A nanobody against Cohnella FtsJ

The target was a Cohnella protein annotated as cell division protein FtsJ, possibly a single domain of it. Its site was a mostly helical surface rich in arginine and lysine. The binder was a 113-residue nanobody.

Target sequence: MKNLFLDDKRVAPDGYVLVKSVRQCIEYLERNAVARLSLDYNLGKNKPKGYRVALYMVRRKKFPPHITIHSNSPRGRMKMYRLLARHKPKGVSLEIRPLPTPLK

Starting nanobody: EVQLVESGGGVVQPGGSLRLSCVASRITFSSHIFAWYRQTPGNQRDWLATILDDGSTNYADSVKGRFTVSRDNAKNTVYLQMNSLRPEDTALYYCRDEDDDYWGQGTLVTVSS

Residues are numbered sequentially along each chain, not by an antibody scheme. Every structure and binding effect described here was predicted by computation, not measured.

At the start, the binder's CDR1 and CDR2 lay against target V58, R59, K61, R86 and H87, its framework also met R86, and its acidic CDR3 reached target Y51, R52, R59 and K79. Each mutant was made from the best design so far, called the template, and compared with it. All substitutions were in the binder.

The first change was D101E in CDR3, and the predicted hold on the target was tighter. The longer side chain kept the salt bridge to target K79 and also rested against target Y51, while binder R96 no longer sat near the like charge of K79. Extra reach plausibly helped. E101 entered the template.

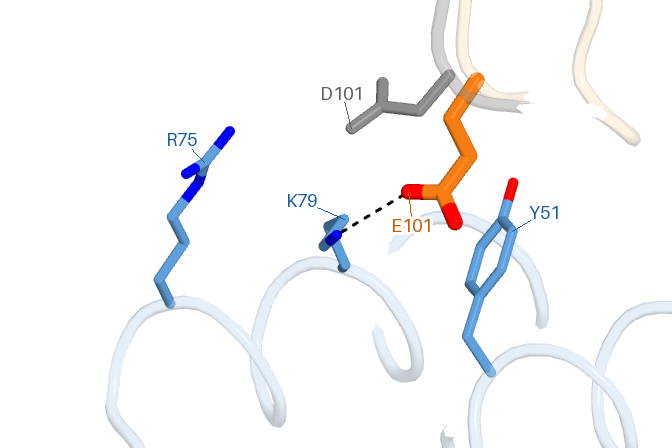
D101E beside target Y51, R75 and K79, with the old side chain gray, the new one orange and target residues blue. Here and below, any dashes link polar atoms that lie close in one sampled model; only those that persist from model to model count as bonds in the text.

After T50L in CDR2, the modelled interface was far less stable. Leucine still touched target H87, as threonine had, but the nanobody shifted its pose, suggesting too little room for the larger side chain.

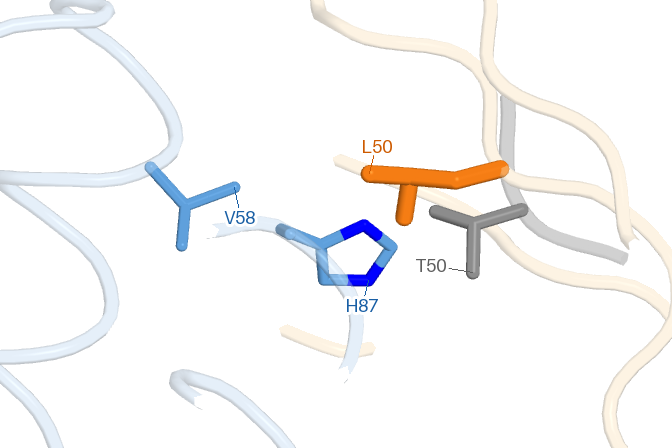
T50L with target V58 and H87.

The binder bearing S31R in CDR1 was predicted to outperform the template. Both side chains only grazed target R59, so local contacts did not explain the gain. Elsewhere, binder L52 settled against target V58 and binder N58 hydrogen-bonded to the backbone of target R86. R31 was carried forward.

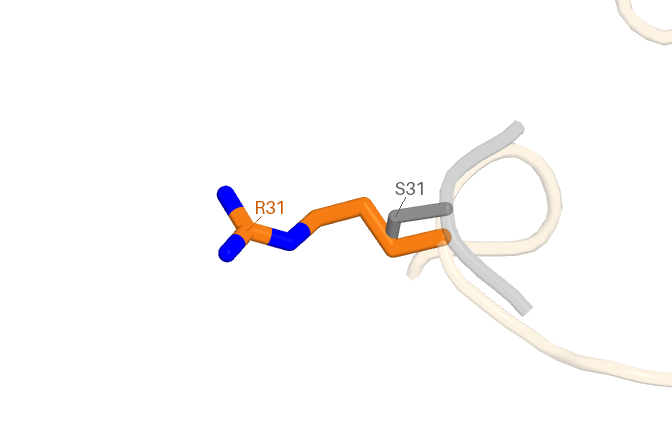
S31R, with no target residue near enough to draw.

T50L was tried again on the new template, and the computed verdict was strongly detrimental. This time the binder could not be placed reliably, consistent with a need for something small or polar beside target H87.

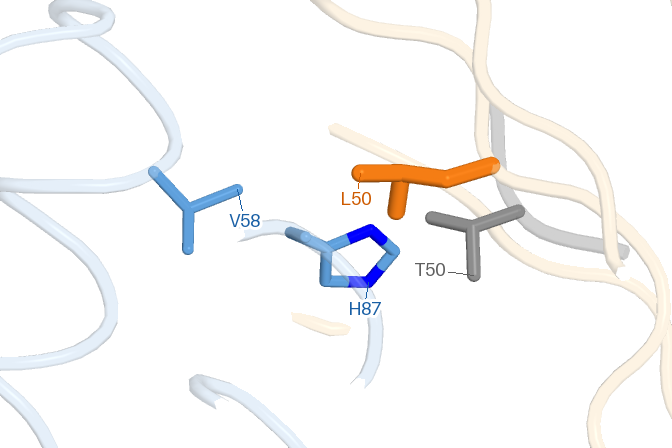
T50L with target V58 and H87.

With D53N in CDR2 and the reversion E101D, the predicted interaction was undermined. Neutral N53 still lay against target R59 but lost the salt bridge. D101 paired with target R75 and K79 but left Y51, and binder R96 was again close to K79. Either substitution could have been responsible.

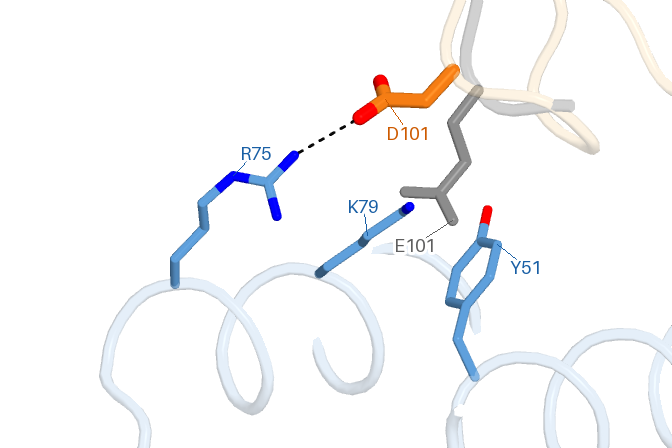
E101D with target Y51, R75 and K79.

The next change was E98R in CDR3, and the predicted hold was much looser. E98 had hydrogen-bonded to target Y51 through both backbone and side chain, whereas the mutant had no dependable binding mode. Nearby target K79 and R86 may have repelled the arginine.

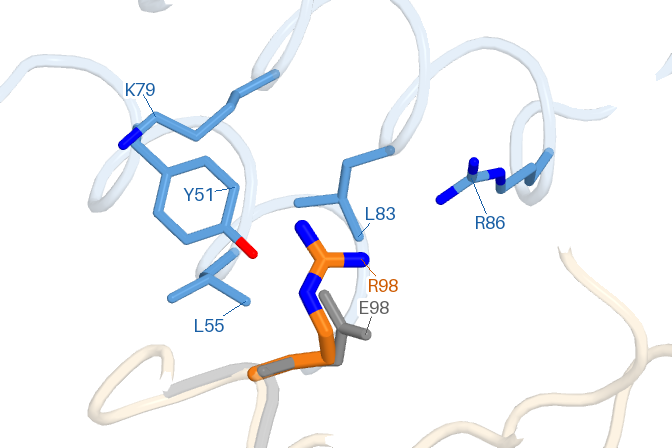
E98R laid onto the template's pose, with target Y51, L55, K79, L83 and R86.

After D53W, the modelled interface was far less stable. Aspartate had nestled against target R59 and formed a salt bridge with it. Tryptophan removed that charge and added bulk, either of which could explain why no convincing complex emerged.

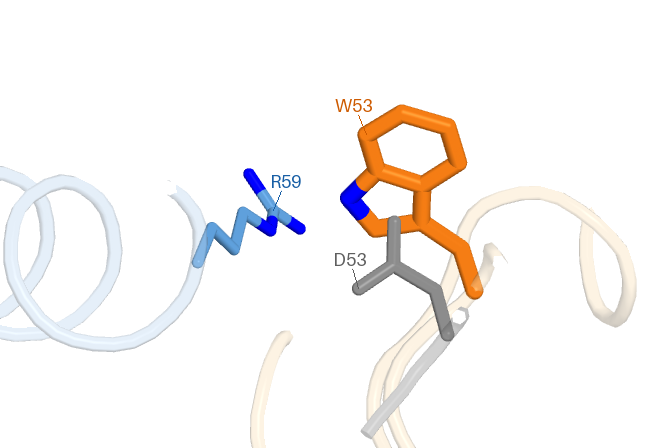
D53W with target R59.

The binder bearing I33L in CDR1 and L52Y in CDR2 was predicted to underperform the template badly. L33 still met target R59. Y52 extended leucine's contact with target V58 to R59 and K61, and hydrogen-bonded to H87. The contacts grew, so they did not explain the loss.

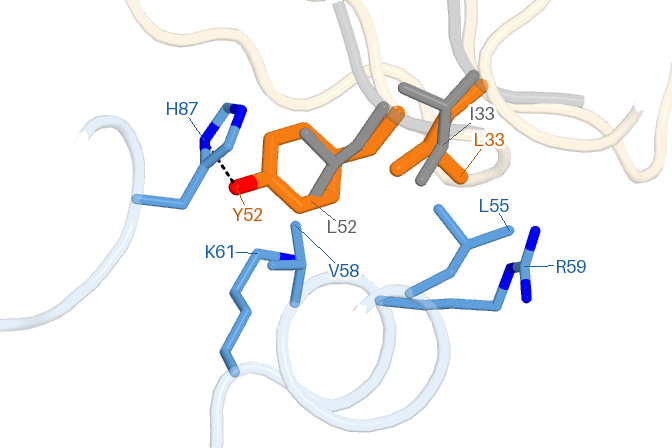
L52Y and I33L with target L55, V58, R59, K61 and H87.

For S56A in CDR2 with E98G, the computed verdict was strongly detrimental, and the binder's position became uncertain. Alanine lacked the hydroxyl that had bonded to target K61. Glycine removed the side chain bonded to target Y51 and may have loosened CDR3.

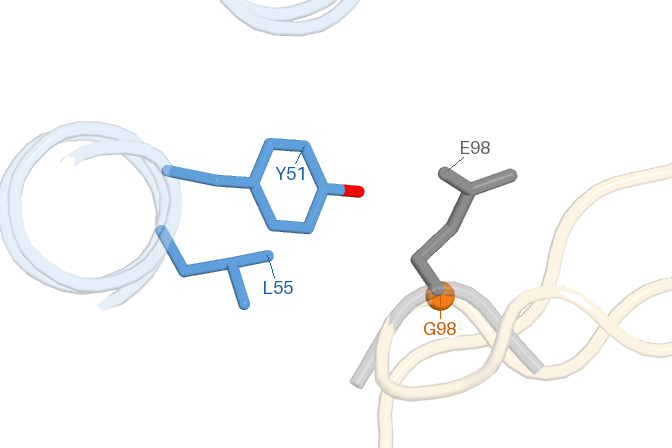
E98G laid onto the template's pose, with target Y51 and L55.

With N58H in CDR2 and E98F, the predicted interaction was severely undermined. N58 had hydrogen-bonded to target H87 and the backbone of R86, and E98 to target Y51. Either ring may have fitted poorly, but no trustworthy structure was available to show it.

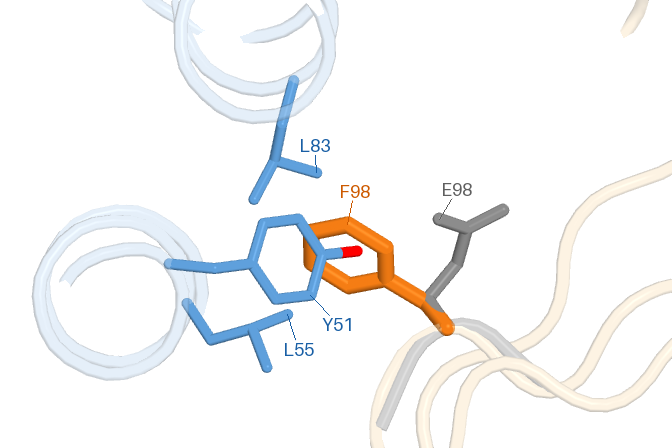
E98F laid onto the template's pose, with target Y51, L55 and L83.

S56K came with D99G in CDR3, and the predicted hold was much looser, with no reliable placement. Lysine put a positive charge where serine had bonded to target K61, and glycine could not keep the salt bridge to target R59. Both plausibly suited this basic surface poorly.

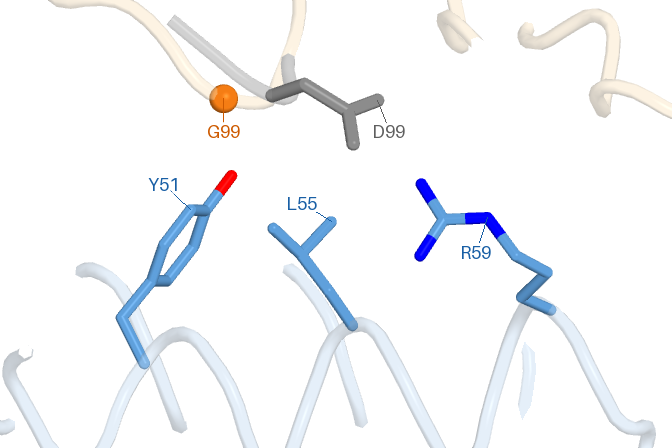
D99G laid onto the template's pose, with target Y51, L55 and R59.

After D54E in CDR2 and E98D, the modelled interface was less stable. E54 preserved the salt bridge to target K61, but the shorter D98 kept only the backbone hydrogen bond to target Y51, and binder L52 left target V58. Charge was conserved, so side-chain length probably mattered at one or both positions.

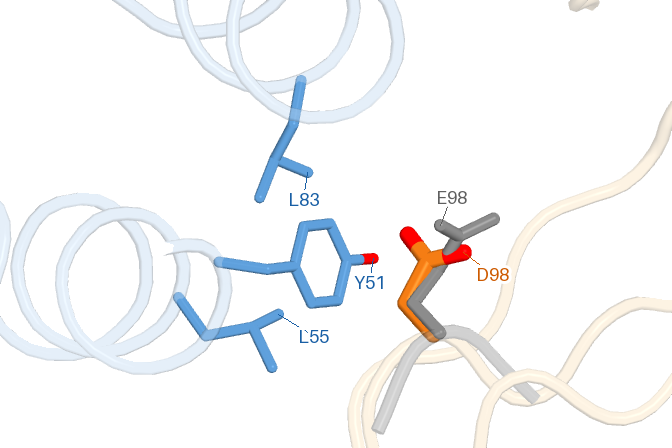
E98D with target Y51, L55 and L83.

The binder bearing N58L was predicted to fall far short of the template and could not be positioned with confidence. Leucine resembles asparagine in size but has no amide to bond with target H87 or the R86 backbone, which suggested that polarity mattered here.

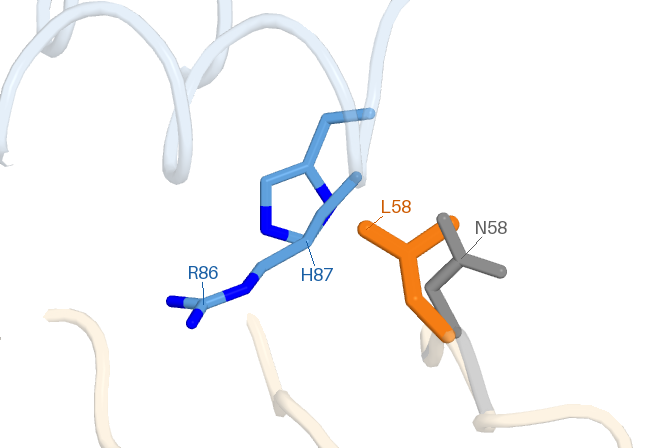
N58L laid onto the template's pose, with target R86 and H87.

For T50L with N58I, the computed verdict was strongly detrimental, again without a credible complex. Two polar residues beside target H87 had become hydrophobic. T50L had already fared badly alone, so little could be learned about isoleucine.

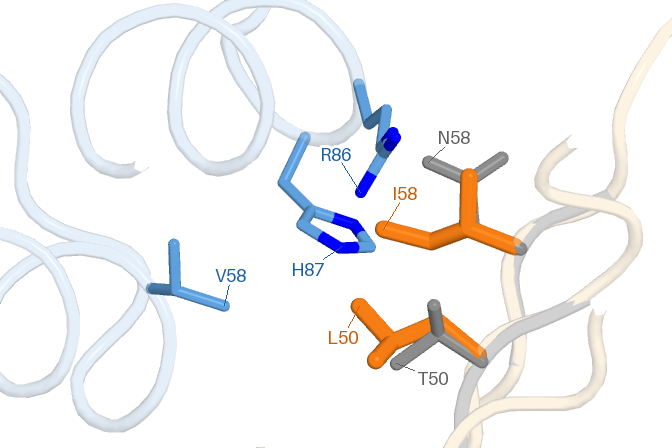
N58I and T50L laid onto the template's pose, with target V58, R86 and H87.

With I33V, the predicted interaction was severely undermined. Valine still touched target R59, but binder D53 lost its contact and salt bridge with that arginine, and binder L52 left target V58. New contacts from binder R31 and D99 did not compensate. Isoleucine's exact shape may have supported the arrangement around R59.

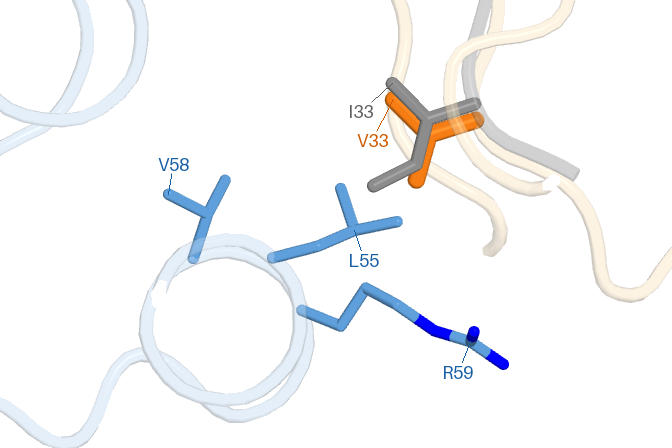
I33V with target L55, V58 and R59.

L52R came with E98M, and the predicted hold was tighter. Where leucine had touched only target V58, binder R52 lay along V58, R59 and K61 and hydrogen-bonded to the V58 backbone. M98 kept just the backbone bond to target Y51. Binder I33 and D99 gained contact with target L55, while binder N58 lost its bond to target R86. Neither substitution was tested alone, so the credit could not be divided. Both were kept.

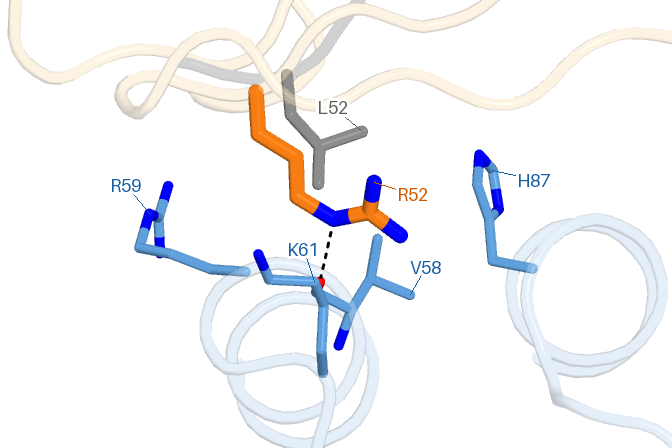
L52R with target V58, R59, K61 and H87.

That mutant, carrying S31R, L52R, E98M and D101E, was the best overall. It was predicted to bind far better than the starting nanobody, with a confidently modelled interface.

Final nanobody: EVQLVESGGGVVQPGGSLRLSCVASRITFSRHIFAWYRQTPGNQRDWLATIRDDGSTNYADSVKGRFTVSRDNAKNTVYLQMNSLRPEDTALYYCRDMDDEYWGQGTLVTVSS

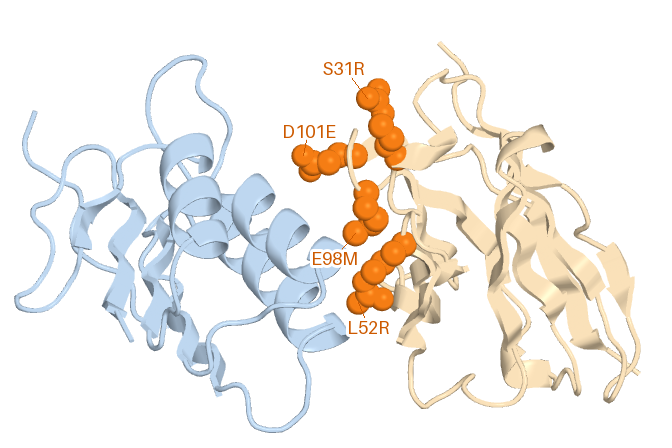
The final complex, with the target pale blue, the binder pale orange and side chains differing from the start as orange spheres.

The predictions favored acidic binder residues facing the target's positive charges: D54 at K61, D99 at R59, and E101 at K79, where glutamate also reached Y51. Around target R59 they favored binder I33 over valine, and D53, although its salt bridge was absent from the final model. Small polar side chains suited binder T50 and N58 beside target H87, and probably S56 beside target K61. Binder Y37 and W47, never varied, held target R86.

Positive charge was not excluded, since arginine was favored at binder position 31 and, together with M98, at 52. Position 98 needed no acid in that pairing, and retained its backbone bond to target Y51. The predictions argued against leucine at binder positions 50 and 58, tryptophan at 53 and arginine at 98. More tentatively, because they appeared only in double mutants, they disfavored glycine at 98 or 99 and rings at 52, 58 or 98.